Designing a minibinder against bacterial shikimate kinase

The target, shikimate kinase: MNIVLTGYRCSGKTTVGKILAGNLGRRLVDTDRMIEKRVGNSIEGFVSVNGWEKFREIEREIVADISSKDNMIISTGGGVVAEPENVTNLRRNGWVVWLHAAPQTIMDRMKKDERSGGARPSLTGRGACSEIEEVLNERNKWYAGSCDHRLSTDDVSPVEAAEAITRKLRAELGEG

The 64-residue starting binder: MSPFPRAFLRTPRARQLVALYESLERRLREVEPGSDEAVDIKVMLEIIYDGLQFPSGRFLYENQ

A model of the two together, with the target as the first chain:
Amino acid sequence: MNIVLTGYRCSGKTTVGKILAGNLGRRLVDTDRMIEKRVGNSIEGFVSVNGWEKFREIEREIVADISSKDNMIISTGGGVVAEPENVTNLRRNGWVVWLHAAPQTIMDRMKKDERSGGARPSLTGRGACSEIEEVLNERNKWYAGSCDHRLSTDDVSPVEAAEAITRKLRAELGEG
Amino acid sequence: MSPFPRAFLRTPRARQLVALYESLERRLREVEPGSDEAVDIKVMLEIIYDGLQFPSGRFLYENQ
Repeated sequence: MNIVLTGYRCSGKTTVGKILAGNLGRRLVDTDRMIEKRVGNSIEGFVSVNGWEKFREIEREIVADISSKDNMIISTGGGVVAEPENVTNLRRNGWVVWLHAAPQTIMDRMKKDERSGGARPSLTGRGACSEIEEVLNERNKWYAGSCDHRLSTDDVSPVEAAEAITRKLRAELGEG
Repeated sequence: MSPFPRAFLRTPRARQLVALYESLERRLREVEPGSDEAVDIKVMLEIIYDGLQFPSGRFLYENQ
């Protein structure tokens, strides 16, 4: 059975996925990096020339291929679960964990990335405008509708998140 | 003029997001590069762009 990590960008999927892979002795794959390797370009570069429809065709093929394997940790691109076929494929032999982060947490993490390490915390204020929060909350509906388990990453370390996932996985398999 | 295809303008929600995107782009040109406001705007533009591509998957399929 695969472990599948979903969530918006900056939700912690890759970092938690690396720790899980090490703890469980499983291979980590990232669907976005597999796509970039397939096309020989960044996703942004590919989409600018070929469009989003072509990108989703390749994404669907990559997801179908990796979903057919076993004992993987699969870190998914933030839009993967918007395609119902991808969700079906991932759930066929996978346990889907949504790494949830609140909209303000996502935005704060994205701001830190944009500053290139010259971090100036902007953890507070009123948060984003309502339009921005609505976009993020709409994506949360995708993740909520496709996951087997939700884990908040707002207030836990990546190590703590990986341990929580491992405990939940063992409870599901052990039944006792 | 919108930089987005007319297909993105199928719903009131998409039109609202495109208008906001264009307003933020104009504001970004006026602010000091690297400022806190510039960083905030860039993050908002990324989120809106993601929302226009995958508004629950609907706007791409609503154009068919």

The site includes a hydrophobic patch (target M107, M110, I132, V135 and L136), charged neighbors (target R9, K111, E114 and R115), and a region around target W52, A82 and W142. The binder lays its third helix across these, with its second helix near target E131. All structures and binding effects here are computed, and none has been measured. Each candidate is built on, and compared with, the best design so far, and replacements are always in the binder.

1. K42→R with I47→W. Predicted verdict: a large loss. Binder K42 starts out salt-bridged to target E114, and I47 sits in the hydrophobic patch. The altered binder has no reliable placement, so its contacts cannot be read. Arginine keeps the charge, making tryptophan's bulk the likelier problem, though neither is tested alone. The starting design stays.

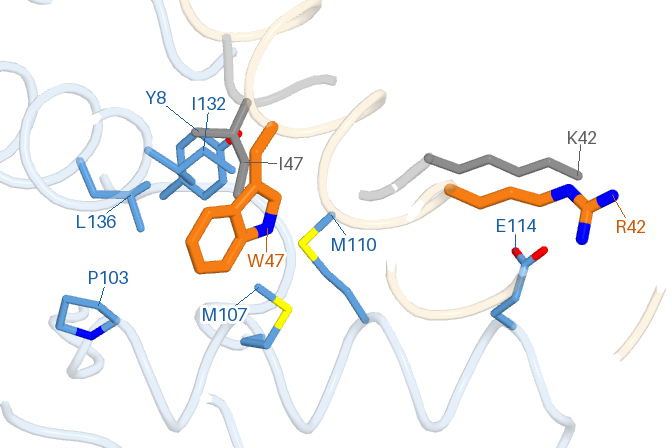
I47→W and K42→R near target M110, E114 and I132, with old side chains gray, new ones orange and target residues blue. Dashes in these pictures mark polar contacts in a single prediction; a bond that most other predictions lack is treated as absent in the text.

2. Were the binder to take on R58→E and L60→F, the expected result would be improved binding. Neither position, late in the third helix, holds a consistent contact before or after. Binder F54 trades packing against target R56 for R139, but that does not clearly explain the gain. Both replacements carry forward.

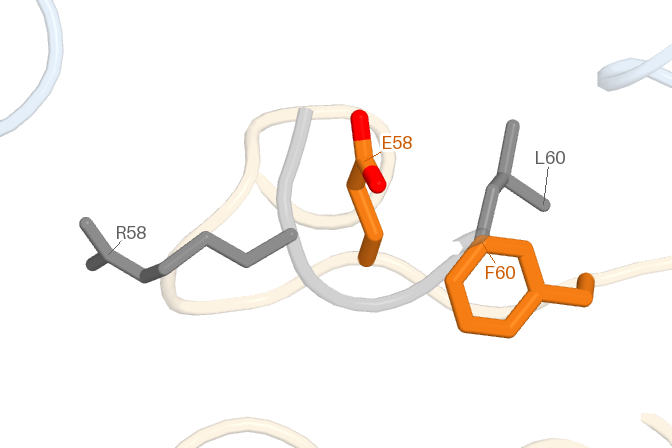
L60→F and R58→E, with the old binder laid onto the new pose and no target residue close enough to draw.

3. Model output for M44→A with E58→R: essentially unaltered binding. Alanine still reaches target I132, suggesting that methionine's length is dispensable, and R58 only grazes target W142. Binder D36 loses its salt bridge to target R120. Neither replacement is kept.

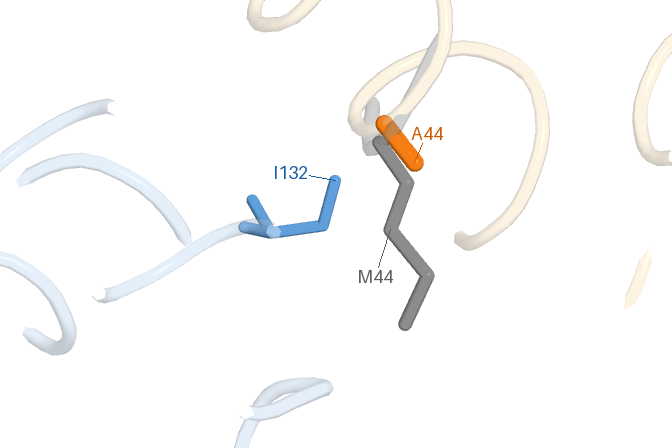
M44→A beside target I132.

4. Relative to the best design so far, Q53→E with E58→R seems to leave predicted binding about the same. Binder E53 keeps glutamine's packing against target W52 and adds a salt bridge to R56, while binder R58 hydrogen-bonds to the target's A82 backbone. Losing the bridge from binder D36 to target R120 may offset these additions. The pair is set aside.

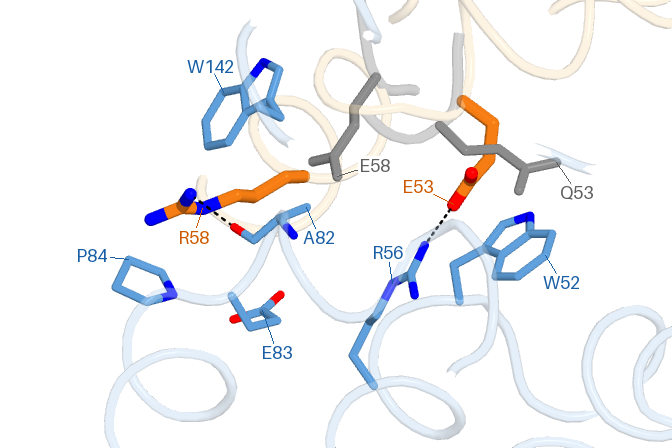
Q53→E and E58→R with target W52, R56, A82 and P84.

5. Calculations indicate that L20→R with M44→A is roughly neutral. In the second helix, R20 retains leucine's contact with target E131 and adds a salt bridge, while A44 still meets target I132. An exposed charge pair may barely repay the cost of shedding water. Nothing carries forward.

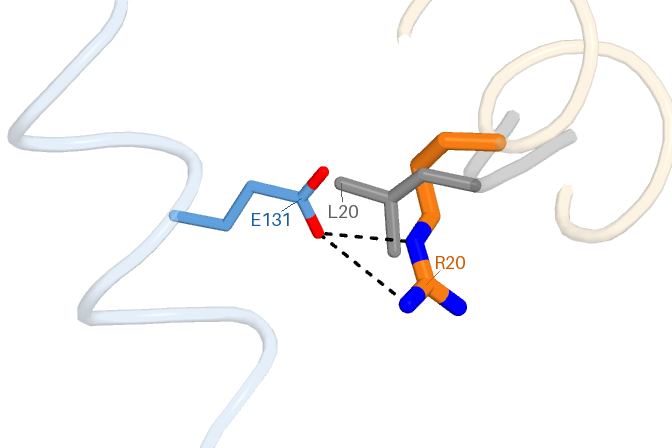
L20→R beside target E131.

6. V39→K with D50→R. Computed verdict: a large loss. Binder D50 hydrogen-bonds to target Y8 and pairs with R9, whereas arginine puts like charges together. V39 nestles against target K111, E114 and R115, while lysine hardly engages that stretch. The binder shifts, plausibly repelled at both positions, and the candidate is dropped.

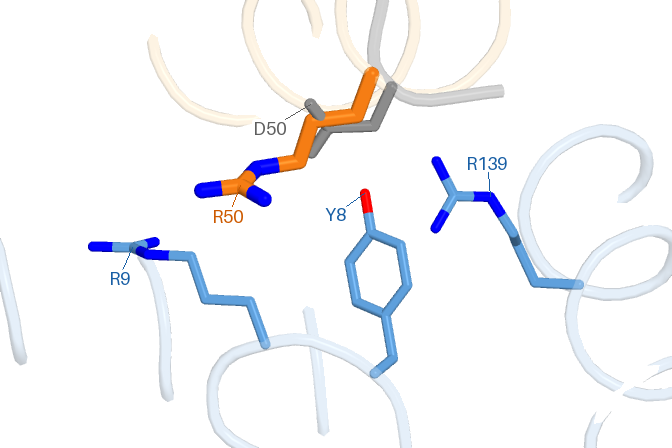
D50→R with target Y8, R9 and R139.

7. With D36→T and D40→S, the binder would be expected to bind much more weakly. These aspartates, early in the third helix, form salt bridges with target R115, R120 and K111. T36 still offers hydrogen bonds, but S40 scarcely reaches target K111, and the pose moves. Neutral hydroxyls appear to be poor substitutes along this basic edge, so the aspartates stay.

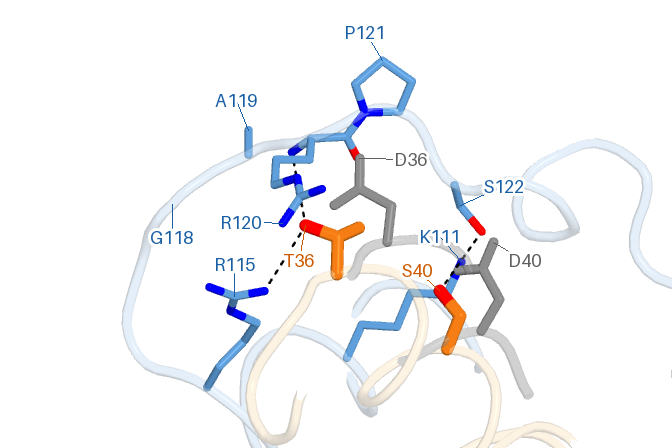
D36→T and D40→S near target K111, R115, R120 and S122.

8. Model output for M44→A with P55→L: improved binding. A44 maintains contact with target I132, while L55 gives up proline's contact with target W142. The new contacts lie in the binder's opening loop, where P3 meets target V47 and the W52 backbone, and F4 rests against W52. Since M44→A also appears in neutral candidates, removing a helical proline may be what lets the binder settle differently. Both carry forward.

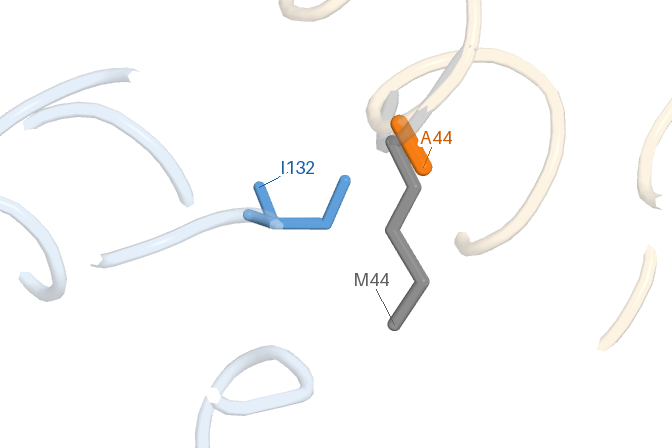
M44→A next to target I132.

9. Against the best design so far, E46→N with D50→A seems to strongly disfavor the modelled complex. Both acids lose their salt bridges to target R9. N46 still lies against target M110, but A50 cannot supply the hydrogen bond to target Y8. As in candidate 6, the likely lesson is that R9 prefers acidic partners. The acids stay.

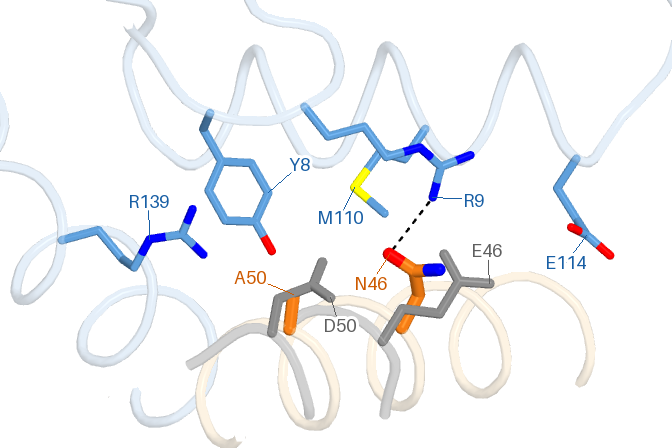
E46→N and D50→A with target Y8, R9 and M110.

10. Calculations indicate that V43→S with F60→E strongly disfavors binding. V43 fits against target M110 and K111, which serine only brushes. By now binder F60 lies against target W52, E53 and R56, and glutamate holds none of them. Either loss of nonpolar packing could be responsible, and the pair is dropped.

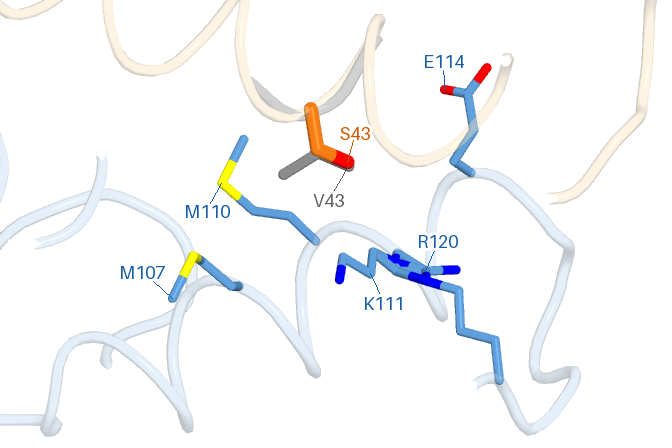
V43→S among target M107, M110 and K111.

11. P3→E with E58→R. Predicted verdict: a gain. E3 preserves the contact with target V47 and the backbone hydrogen bond to W52, and now also packs against that tryptophan. R58 stays against target W142 while adding packing and a backbone hydrogen bond at A82. E58→R appears in earlier neutral pairs, so the gain may depend on E3 or on the changed surroundings. Both carry forward.

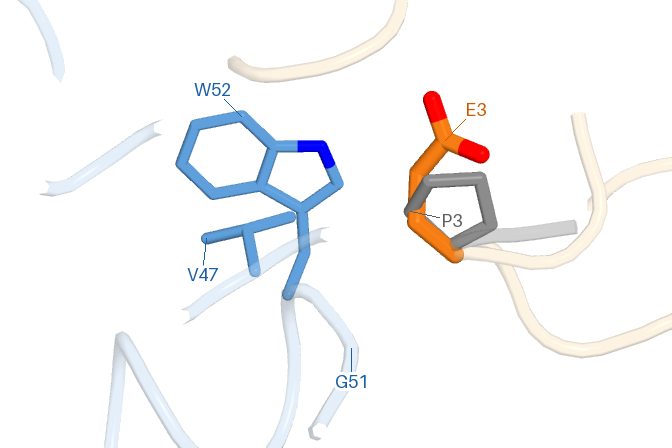
P3→E with target V47, G51 and W52.

12. Were the binder to adopt E37→F and Y61→P, the prediction would be a large loss of binding. Position 37 has no lasting contact either way. Proline removes Y61's packing against target P84 and may distort the helix end. Binder V39 and K42 also lose hold of target E114. Neither replacement is kept.

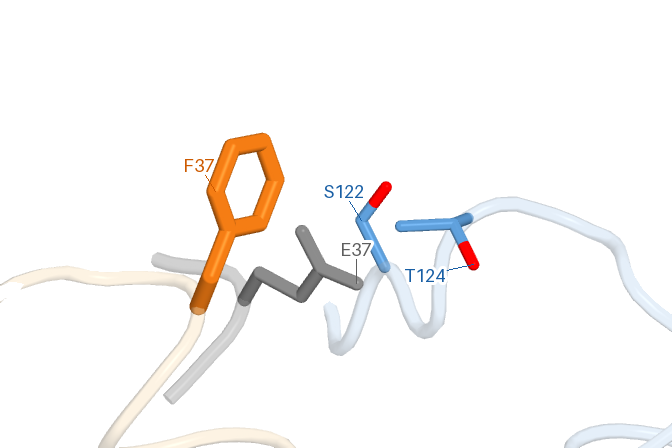
E37→F near target S122 and T124.

13. Model output for F4→Y with E37→D: impaired binding. Y4 keeps the ring contact with target W52 and adds a hydrogen bond, but binder Y49 loses its own bond to W52, so the tyrosines may compete. D37, like E37, stays off the target, though an effect on the helix is possible. The pair is dropped.

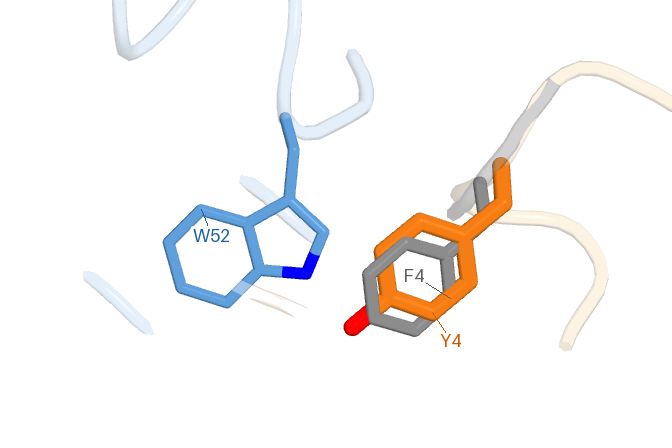
F4→Y beside target W52.

14. Compared with the best design so far, E3→R with F60→Q seems to weaken predicted binding. R3 leaves target V47 and W52 for a faint contact with E44, and Q60 loses phenylalanine's packing against target W52, E53 and R56. Both withdraw from the same tryptophan, which probably explains the decline. Neither is kept.

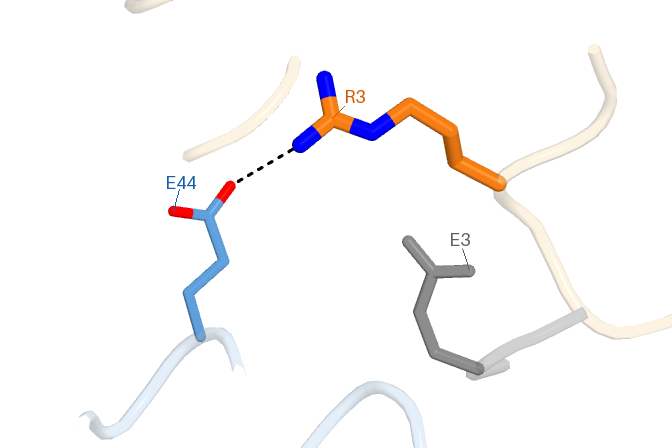
E3→R near target E44, with the old binder laid onto the new pose.

15. Calculations indicate that I47→S with F60→W heavily disfavors the complex. I47 fills the space among target Y8, M110, I132, V135 and L136, where small, polar serine makes only glancing contact. Binder W60 touches target E53 and R60 but abandons W52 and R56. Alongside candidate 1, this suggests that position 47 needs a medium-sized hydrophobe, although neither candidate isolates it. The pair is discarded.

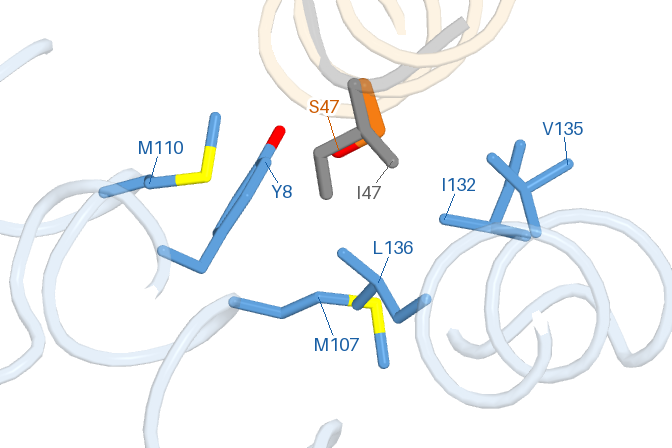
I47→S among target Y8, M110, I132, V135 and L136.

16. L17→R with Q53→W. Computed verdict: a loss. L17 only skims target V135, whereas R17 packs there and pairs with E138. W53 spreads over target V47, W52 and F55, but Q53's backbone hydrogen bond to target R56 disappears, and binder E3 and Y49 lose contacts with W52. The large ring may displace better partners. Neither carries forward.

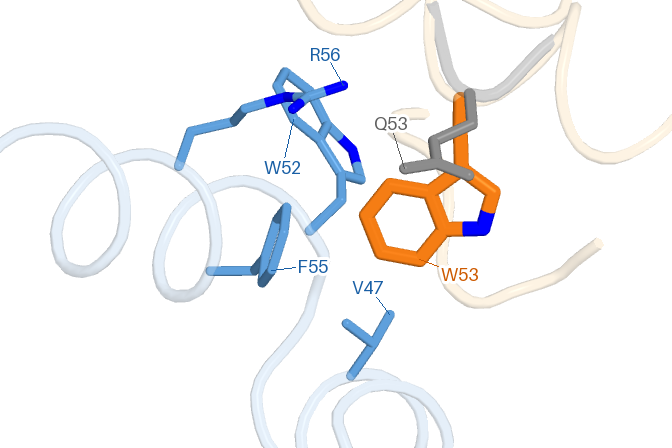
Q53→W with target V47, W52, F55 and R56.

17. Given R13→T and G34→K, the binder would be expected to bind less well. T13 loses arginine's salt bridge to target E138, and K34 loses glycine's backbone hydrogen bond to target R115. Glycine may allow a loop shape that lysine resists, and added positive charge probably suits this basic edge poorly. The pair is dropped.

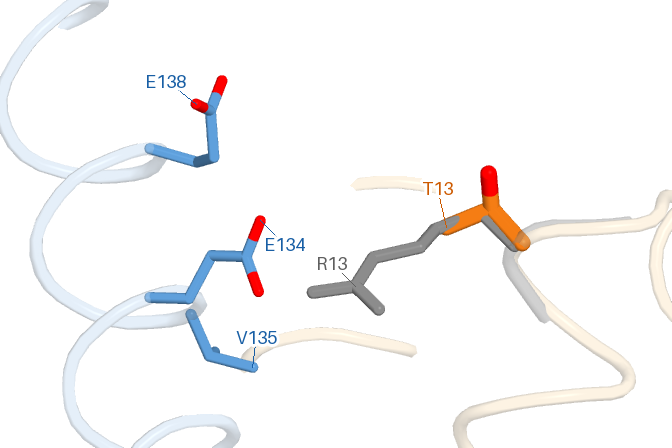
R13→T near target E134, V135 and E138.

18. Model output for L20→N with F54→T: greatly impaired binding. F54's ring sits among target G79, V81, A82, R139 and W142, while threonine offers only a hydrogen bond to R139. N20 loosens leucine's contact with target E131, and binder R58 and F60 lose contacts too. Emptying the ring's pocket is a plausible cause, though it is not tested separately. Neither is kept.

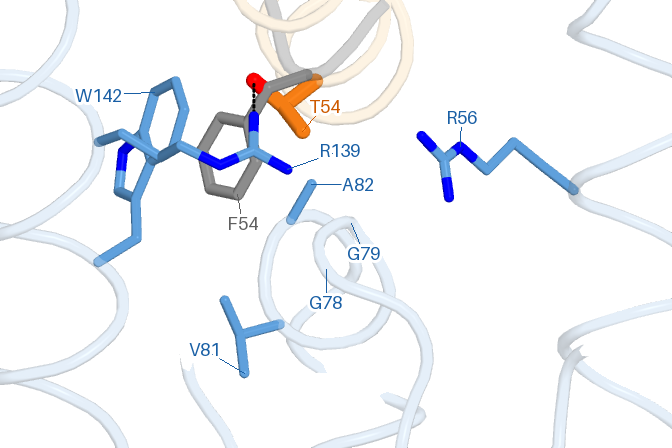
F54→T among target G79, V81, A82, R139 and W142.

The best design overall is candidate 11, predicted to bind far better than the start. It carries P3→E, M44→A, P55→L and L60→F, with position 58 back to arginine.

Its sequence: MSEFPRAFLRTPRARQLVALYESLERRLREVEPGSDEAVDIKVALEIIYDGLQFLSGRFFYENQ

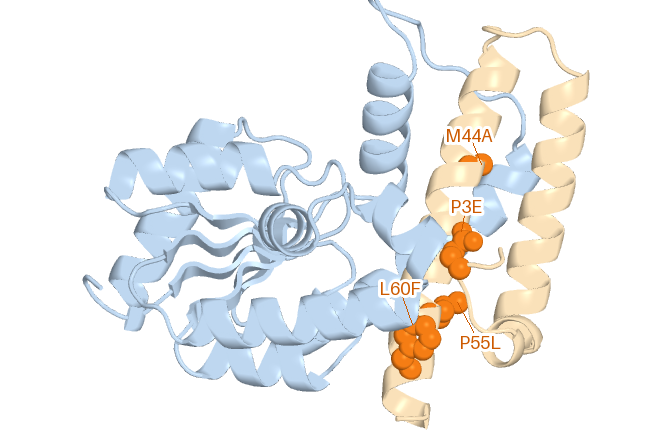
The final complex, with the target pale blue, the binder pale orange and side chains that differ from the start as orange spheres.

For this target, the predictions favor a helix with well-fitted nonpolar side chains: binder V43 and I47 against the patch around target M110, and F54 by target A82 and W142. Alanine suffices at binder position 44, and leucine at 55 accompanies a gain. They also favor acids facing the target's basic groups, with binder D36 at R115, D40 at K111, and E46 and D50 at R9.

Target W52 appears best surrounded by binder E3, F4, Y49, Q53 and F60. At the margins, the favored design keeps a positive R13 opposite target E138, a flexible G34 by target R115, and an aromatic Y61 against target P84.

Because the replacements come in pairs, these preferences are inferences. The predictions argue against neutralizing or reversing the interface acids, swapping nonpolar anchors for small polar residues, and putting tryptophan at 47 or 53 or proline at 61. An extra salt bridge or hydrogen bond is no assurance of better predicted binding, especially when existing contacts are lost with it.